Side-chain substitutions in a nanobody against an antibiotic biosynthesis monooxygenase

The nanobody covered a surface where a helix meets a strand and adjoining loops on an antibiotic biosynthesis monooxygenase from Alphaproteobacteria. All structures and outcomes were computed: a prediction of the interface, rather than an experiment, decided how each mutant fared.

Target sequence: MTGITDHPGVVLVNPFTIFDGKEDAFLALWDQTEPLFREHPGYGRARLLRAIPGQVANQKAPFTHVNIAEWRSAADYEEALRHPDLRKIGGQYLKISTFNPALYEVIRDIAADRD

Starting nanobody: QVQLVESGGGPVEAGGSLRLSCAASGRTLDNYIVAWFRQAPGKEREFLSVLSVSLGLTSIADSVKGRFTMSRDPAKITVYLQMNGLKPEDTAVYYCAARDPGKGFYNPPYGNYDDWGQGTQVTVSS

Modelled complex:
């Protein structure tokens, strides 16, 4: 099954800074909450990213982790946020991290011609 | 920076209830993470609860779970701590604190809070 649209309607970008010693708890919580979002038919792919330890060109990663998730629409994401189990457990992120999710639209979509 | 004002403290009988309020002077809290702490004489400051005002997500410390709840007024800029079943050991100064949702490169337990209220005294008589 292939997607006919290669372009999500919106992209959720959620940068996290995980408190010291809390990464295992964070990953466990993410593994509990991600499937709740995935239940929604508007959910696309998600990538949970960790900052690499050696940044190039004296750059610094301002966040320890970033979640990037594709959604069919902003309305679908908003509806998914109302999942009752997500409402029950999602506040636990506040005790182990900072985070600031927001939705973005893709305004440039460029792929390399490789392989 | 935000200037926080707590209210609603005071004397209360054991078993009674109080609702504490936390508001920003002259602006909303809707883009902040707000937490309640308390400090009894001779003890370390204790985390009680945290809320993302914009997302409506909350978490509460196990020591007060079932008795305390944190909420917000979605039409106003006020955050609340509802305290039920109060006990003499709940006697303390209660503080609200606020932090930026994205700020956290340096991270003591429960986050690094930049802005604190002056505190409101809760005294629970036996």
């Amino acid at each position: 099954m292939t997607g006919i649209t290669d372009h999500p309607g919106v992209v959720l970008v959620n940068p996290f800074t995980i408190f010291d010693g809390k990464e295992d708890a964070f990953l466990a919580l993410w593994d509990q909450t991600e499937p709740l979002f995935r239940e929604h038919p508007g959910y696309g792919r998600a990538r949970l990213l960790r900052a690499i330890p050696g940044q190039v060109a004296n750059q610094k990663a301002p966040f320890t982790h970033v979640n990037i998730a594709e959604w069919r629409s902003a309305a679908d994401y908003e509806e998914a946020l109302r999942h009752p189990d997500l409402r029950k457990i999602g506040g636990q992120y506040l005790k182990i991290s900072t985070f600031n999710p927001a939705l973005y639209e893709v305004i440039r979509d460029i792929a390399a011609d490789r392989d | 920076q935000v200037q926080l004002v707590e209210s609603g403290g005071g004397p209360v009988e054991a078993g009674g209830s109080l609702r504490l309020s936390c508001a920003a002077s002259g602006r909303t809290l809707d883009n902040y993470i707000v937490a309640w702490f308390r400090q009894a004489p001779g003890k370390e400051r204790e985390f009680l609860s945290v809320l993302s005002v914009s997302l409506g997500l909350t978490s509460i410390a196990d020591s007060v779970k079932g008795r305390f709840t944190m909420s917000r007024d979605p039409a106003k800029i006020t955050v609340y701590l509802q305290m039920n079943g109060l006990k003499p050991e709940d006697t303390a100064v209660y503080y609200c604190a606020a932090r930026d949702p994205g700020k956290g490169f340096y991270n003591p337990p429960y986050g690094n809070y930049d802005d604190w209220g002056q505190g409101t005294q809760v005294t629970v008589s036996s």

Numbering is sequential along each chain, not by an antibody scheme. Initially, binder Ile33, Val50 and Ser52 surrounded target Leu94, while binder Phe47, Ser59 and Tyr110 met target Lys95. The CDR2 loop also reached target Arg87, Gly90, Gly91 and Pro101, and CDR3 reached target Pro62. Every substitution was made in the binder, and each mutant was built on and compared with the incumbent, the best design up to that point.

(1) Isoleucine 33 to phenylalanine in CDR1, with phenylalanine 105 to tryptophan in CDR3, scored below the starting design, which remained the incumbent. The original side chains had rested against target Leu94 and Pro62, respectively. The mutant could not be placed reliably on the target, so crowding by either larger side chain was only a conjecture.

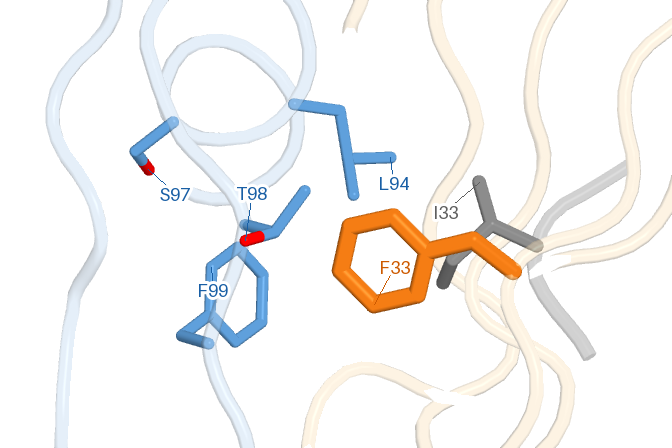
Isoleucine 33 to phenylalanine near target Leu94 and Phe99, with the old side chain gray, the new one orange and target residues blue. Each close-up shows one of several predicted models, with close polar atoms joined by dashes; a bond that most other predictions lack is treated as absent in the text.

(2) Serine 52 to tyrosine and leucine 57 to tryptophan, both in CDR2, scored above the incumbent and were carried forward. Tyr52 kept the serine's contact with target Leu94, reached Phe99 and hydrogen-bonded to its backbone. Trp57 likewise added target Phe99 to the leucine's contact with Gly90, and binder Leu55 gained target Leu81. The rings probably covered more nonpolar surface, helped by the room a glycine leaves on a helix.

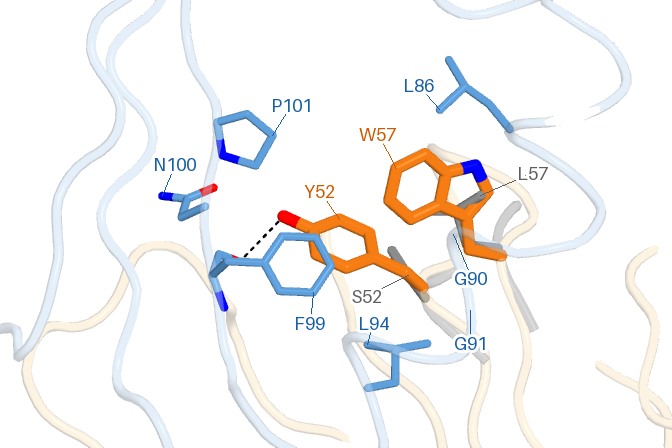
Serine 52 to tyrosine and leucine 57 to tryptophan beside target Gly90, Leu94 and Phe99.

(3) With leucine 55 to tyrosine in CDR2 and glycine 102 to tyrosine in CDR3, the mutant scored below the incumbent. Tyr55 met target Leu81, as the leucine had. Where the glycine had grazed target Asn100, Tyr102 lay against Asn100 and Pro101 and hydrogen-bonded to the latter's backbone. However, the binder shifted, gaining a backbone bond between its Thr58 and target Arg87 but losing the bond from its Tyr52 to target Phe99, perhaps a poor exchange.

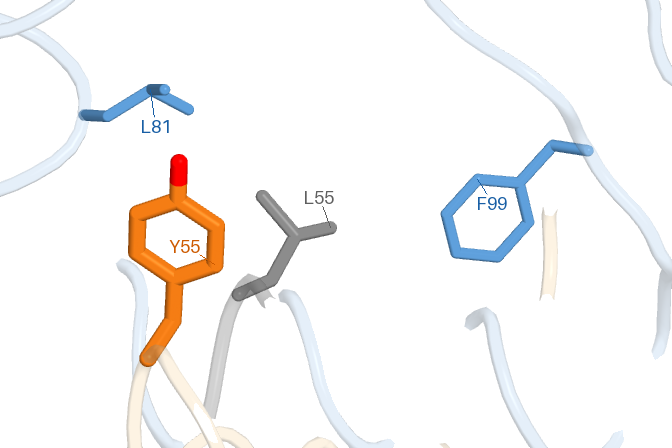
Leucine 55 to tyrosine near target Leu81 and Phe99.

(4) Tryptophan 57 to methionine, serine 59 to glutamate, proline 101 to glutamine and proline 108 to tyrosine together scored far below the incumbent. Previously, Trp57 had covered target Gly90 and Phe99, Ser59 had met target Lys95, and the two CDR3 prolines had lain near target Phe99 and against Phe19, respectively. No dependable binding arrangement emerged. Losing a broad ring or two loop-stiffening prolines could have mattered, but the effects were inseparable.

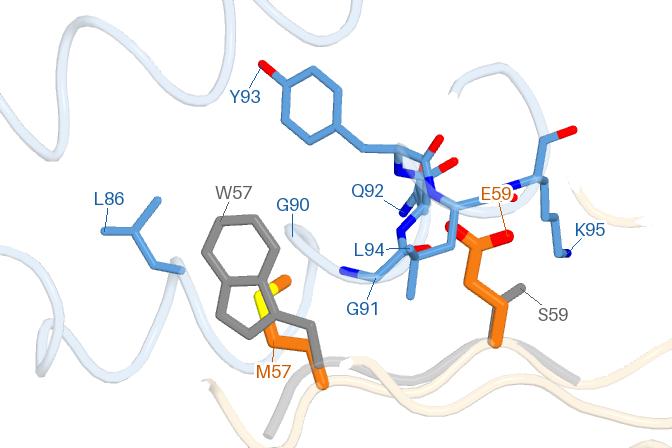
Tryptophan 57 to methionine and serine 59 to glutamate, laid onto the earlier pose near target Gly90, Leu94 and Lys95.

(5) Tyrosine 106 to aspartate in CDR3 scored about level with the incumbent and was not retained. Both residues only brushed target Thr17, suggesting that this side chain contributed little to the interface.

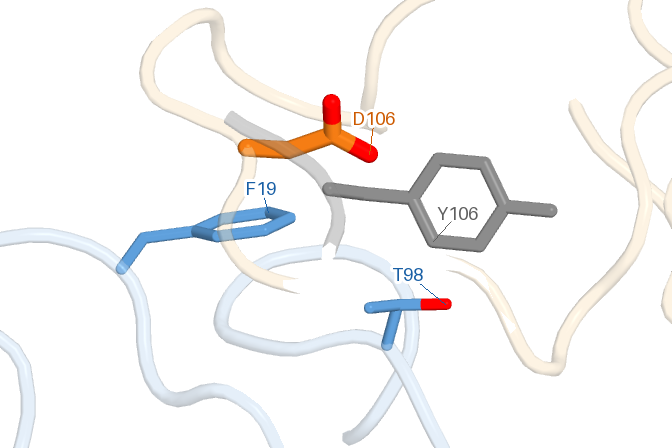
Tyrosine 106 to aspartate near target Phe19 and Thr98.

(6) The next mutant combined tyrosine 52 to asparagine, threonine 58 to serine, glycine 104 to glutamine and tyrosine 106 to proline; it scored above the incumbent and replaced it. Gln104 hydrogen-bonded to target Thr17 and Thr98 and pressed against Phe63, which the glycine had merely skimmed. Pro106 formed a backbone bond with target Asp20, and binder Phe105 gained target Phe19 and Thr98. Position 58 stayed peripheral, while Asn52 kept target Leu94 but gave up the packing and bond with Phe99. The CDR3 gains plausibly outweighed that loss.

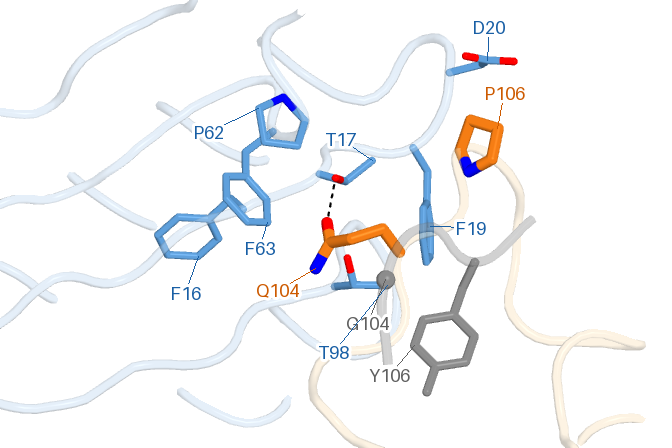
Glycine 104 to glutamine and tyrosine 106 to proline near target Thr17, Asp20, Phe63 and Thr98, with the old binder laid onto the new pose.

(7) Asparagine 107 to proline in CDR3 scored below the incumbent. A light touch on target Phe19 and Asp20 became an equally light one on Thr98. Binder Gln104 lost its bond to target Thr17, and binder Phe105 lost target Phe19 and Thr98. Proline restricts the backbone and may have displaced these neighbors.

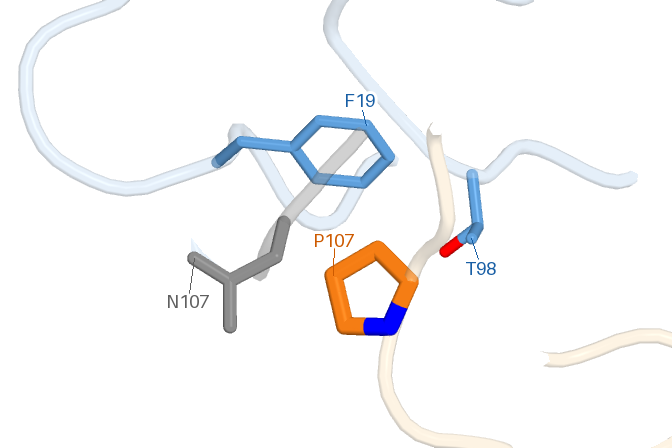
Asparagine 107 to proline near target Phe19 and Thr98, with the old binder laid onto the new pose.

(8) Changing asparagine 107 to glutamine scored below the incumbent. The longer amide still grazed target Phe19, though no longer Asp20. Binder Trp57 traded target Phe99 for Leu81 and Arg87, and binder Phe47 gained target Lys95. As with proline, the cost seemed to arise elsewhere in the interface.

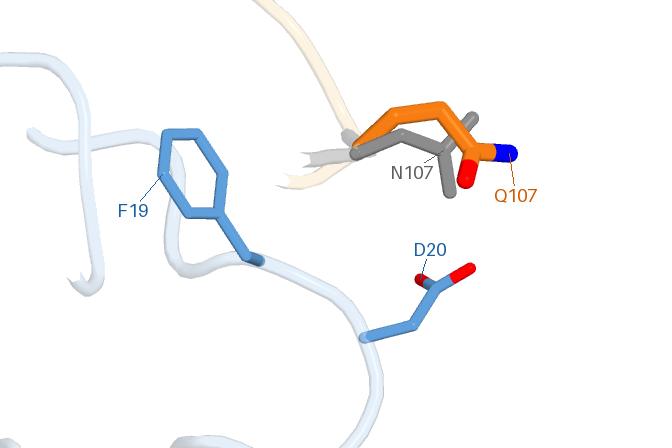
Asparagine 107 to glutamine beside target Phe19 and Asp20.

(9) Serine 58 to histidine with serine 59 to aspartate, in CDR2, scored far below the incumbent. Position 58 remained marginal near target Gly91, whereas Asp59 turned the serine's contact with target Lys95 into a salt bridge. Meanwhile, binder Phe105 lost target Phe19 and Thr98, and binder Pro106 lost its bond to target Asp20. Exposed charge pairs compete with water, and this one apparently could not offset the other changes.

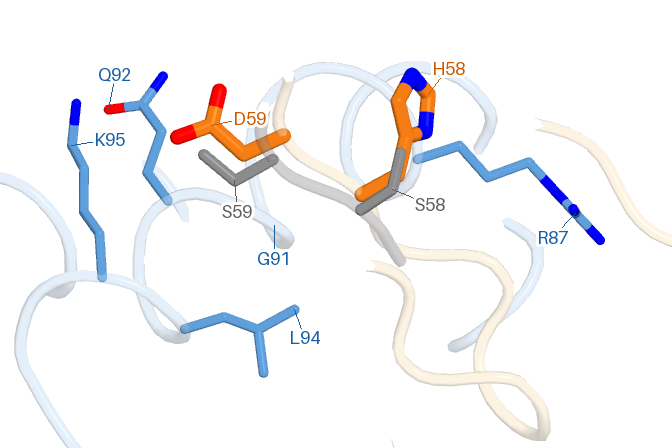
Serine 58 to histidine and serine 59 to aspartate near target Arg87, Gly91 and Lys95.

(10) Serine 58 to leucine, made alone, scored below the incumbent. Like the serine, the leucine only skirted target Gly91 and Leu94, so its nonpolar bulk found little to cover. Binder Tyr110 gained target Lys95, but binder Phe105 lost target Phe19 and the backbone bond to target Asp20 disappeared, suggesting a small rearrangement.

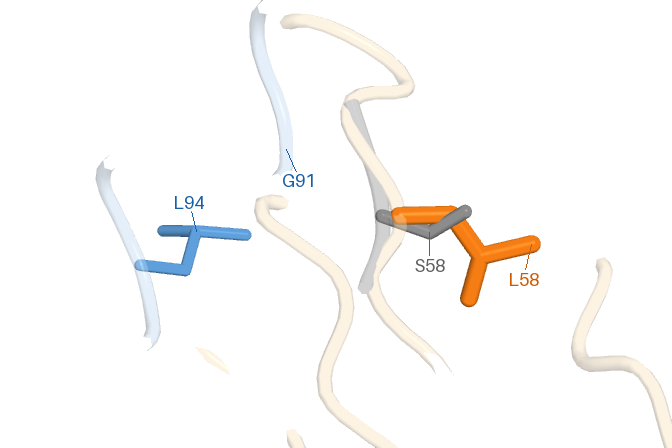
Serine 58 to leucine beside target Gly91 and Leu94.

(11) A mutant carrying leucine 55 to phenylalanine and serine 59 to valine scored far below the incumbent. Phe55 extended the leucine's contact with target Leu81 to Phe99 and Pro101, and Val59 added target Gly91 to Lys95. Yet binder Gln104 lost target Phe63, and binder Phe105 lost target Phe19 and Thr98. Extra bulk in CDR2 may have pulled CDR3 away.

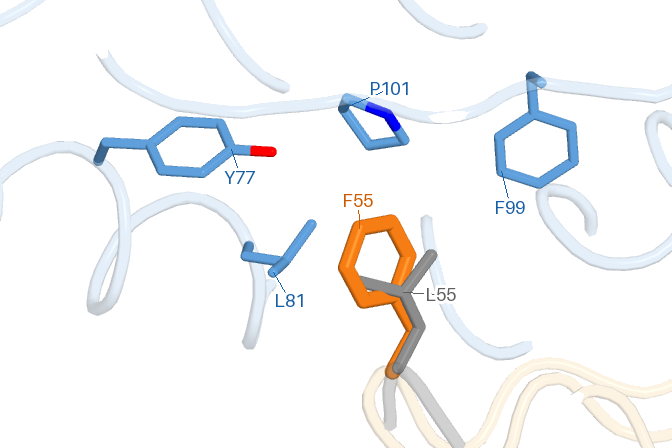
Leucine 55 to phenylalanine among target Leu81, Phe99 and Pro101.

(12) Isoleucine 33 to leucine and phenylalanine 105 to alanine scored above the incumbent, and both were kept. Position 33 stayed at the fringe of target Leu94. Ala105 gave up the ring's packing against target Phe19 and Thr98, while binder Pro108 settled against target Phe19 and Ser97, possibly using the freed space. Binder Asn52, Gln104 and Pro106 lost their hold on target Leu94, Phe63 and Asp20, respectively. The contacts did not readily explain the gain, and they showed that Phe105 was dispensable in this setting.

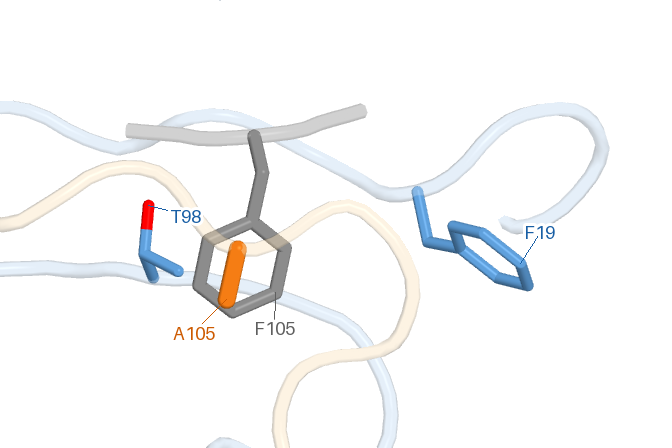
Phenylalanine 105 to alanine near target Phe19 and Thr98.

(13) Asparagine 52 to tyrosine scored above the incumbent and took its place. The asparagine had scarcely reached target Leu94 and Phe99. The tyrosine lay against both and hydrogen-bonded to Asn100 and the Phe99 backbone, while binder Ser59 gained target Leu94. This isolated substitution supported a ring with a polar tip here, matching nonpolar side chains bordered by hydrogen-bonding groups.

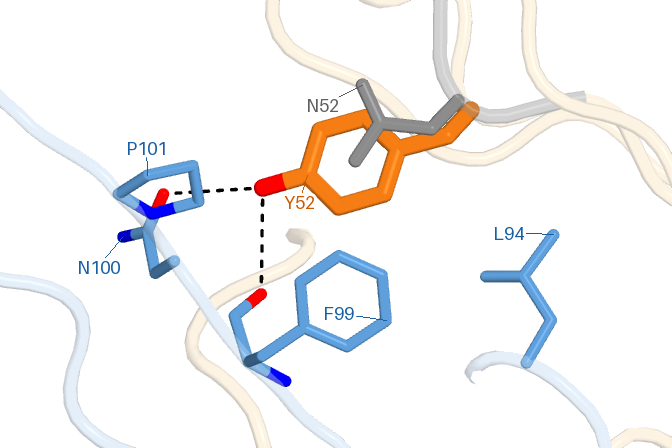
Asparagine 52 to tyrosine beside target Leu94, Phe99 and Asn100.

(14) Tryptophan 57 to phenylalanine, serine 58 to threonine, aspartate 100 to serine and proline 108 to serine jointly scored below the incumbent. The smaller ring kept target Gly90 and Phe99 but exchanged Tyr93 for Leu86 and Gly91. Position 58 remained peripheral, position 100 had no consistent partner, and Ser108 only brushed target Phe19, which the proline had covered. Weaker packing at 57 or 108 may have outweighed gains elsewhere, including a bond from binder Asn107 to the target Asp20 backbone.

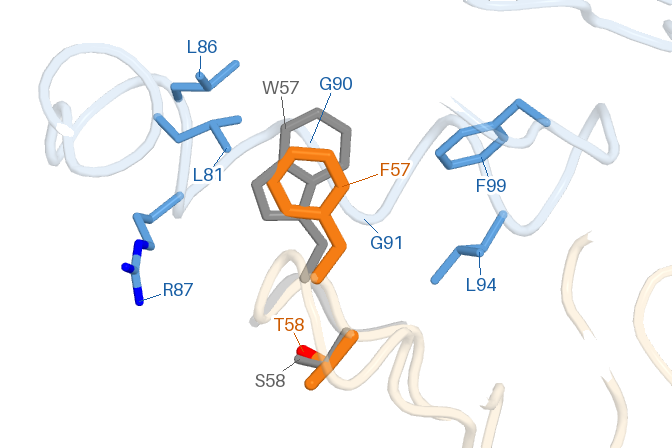
Tryptophan 57 to phenylalanine and serine 58 to threonine near target Leu86, Gly90, Gly91 and Phe99.

(15) Glycine 102 to leucine, paired with asparagine 107 to proline, scored below the incumbent. Leu102 pressed against target Asn100, which the glycine had grazed, and Pro107 reached target Phe19, where the asparagine had lacked a stable contact. These additions did not explain the decline; both substitutions restrict the backbone and may have strained CDR3.

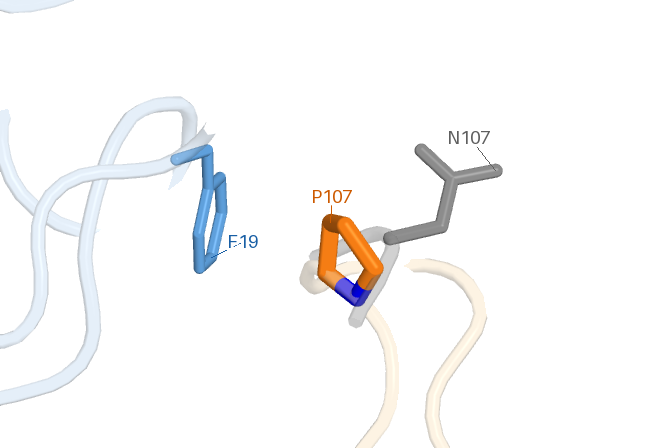
Asparagine 107 to proline beside target Phe19.

(16) Leucine 55 to isoleucine, glycine 102 to alanine, proline 108 to serine and proline 109 to valine scored below the incumbent. Ile55 loosened the leucine's contact with target Leu81 and lost Pro101, and Ser108 again retreated from target Phe19. Positions 102 and 109 stayed marginal. Binder Tyr52 gained target Pro101 and binder Trp57 gained target Phe37, apparently too little to compensate.

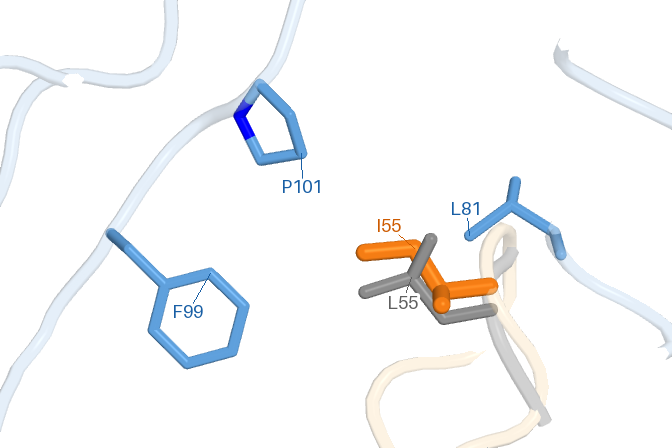
Leucine 55 to isoleucine near target Leu81, Phe99 and Pro101.

(17) Tyrosine 52 to tryptophan with proline 101 to valine scored far below the incumbent. Trp52 covered target Leu94, Phe99 and Pro101 but lacked the tyrosine's hydrogen bonds, while Val101 touched the target only lightly, as the proline had. Binder Trp57 moved from target Tyr93 and Phe99 to Leu81, and binder Ser59 lost target Leu94. The bulkier ring may have unseated its neighbors, although the lost proline could also have contributed.

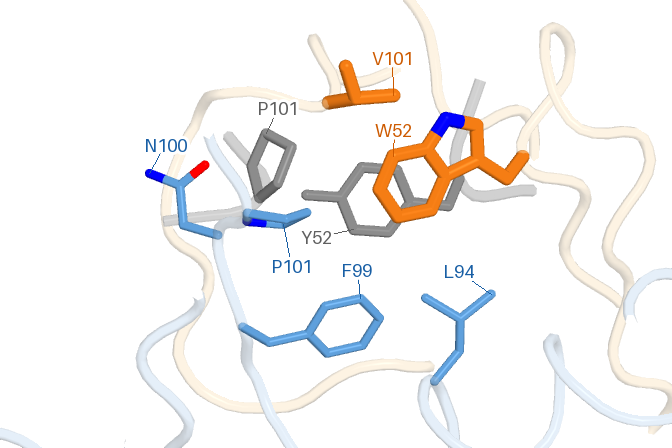
Tyrosine 52 to tryptophan and proline 101 to valine near target Leu94, Phe99 and Asn100.

Mutant 13 was the best design overall. It scored far above the start, with a confidently predicted interface, and differed from it by Leu33, Tyr52, Trp57, Ser58, Gln104, Ala105 and Pro106.

Final nanobody: QVQLVESGGGPVEAGGSLRLSCAASGRTLDNYLVAWFRQAPGKEREFLSVLYVSLGWSSIADSVKGRFTMSRDPAKITVYLQMNGLKPEDTAVYYCAARDPGKQAPNPPYGNYDDWGQGTQVTVSS

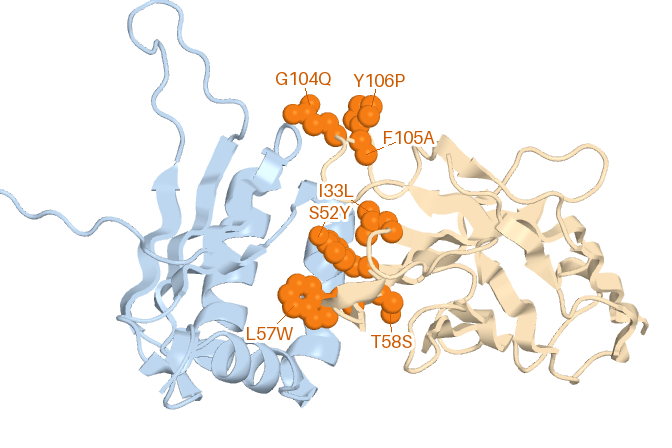
The whole final complex, with the target pale blue, the binder pale orange and side chains differing from the start as orange spheres.

The predictions favored a binder whose CDR2 covered the nonpolar patch around target Leu94 and Phe99. Tyrosine at 52, combining packing with hydrogen bonds, had the most direct support. The other preferences were inferred from combined substitutions and final contacts: tryptophan at 57 over target Gly90, Tyr93 and Phe99; leucine at 55 against target Leu81 and Pro101; compact Val50 and Ser59 beside target Leu94; and proline at 108 against target Phe19. Binder Lys65 and Arg72 remained near like charges on target Lys95 and Arg87, and were never varied.

The predictions disfavored bulk at 58 and proline or glutamine at 107. Mutants with aromatic residues at 55, acidic or branched residues at 59, or replacements for binder Pro101, Gly102 or Pro108 also scored below their incumbents, though always with other substitutions present. Added contacts alone were a poor guide, and the favored binder kept small side chains at 58, 59 and 102 around its Tyr52 and Trp57 anchors.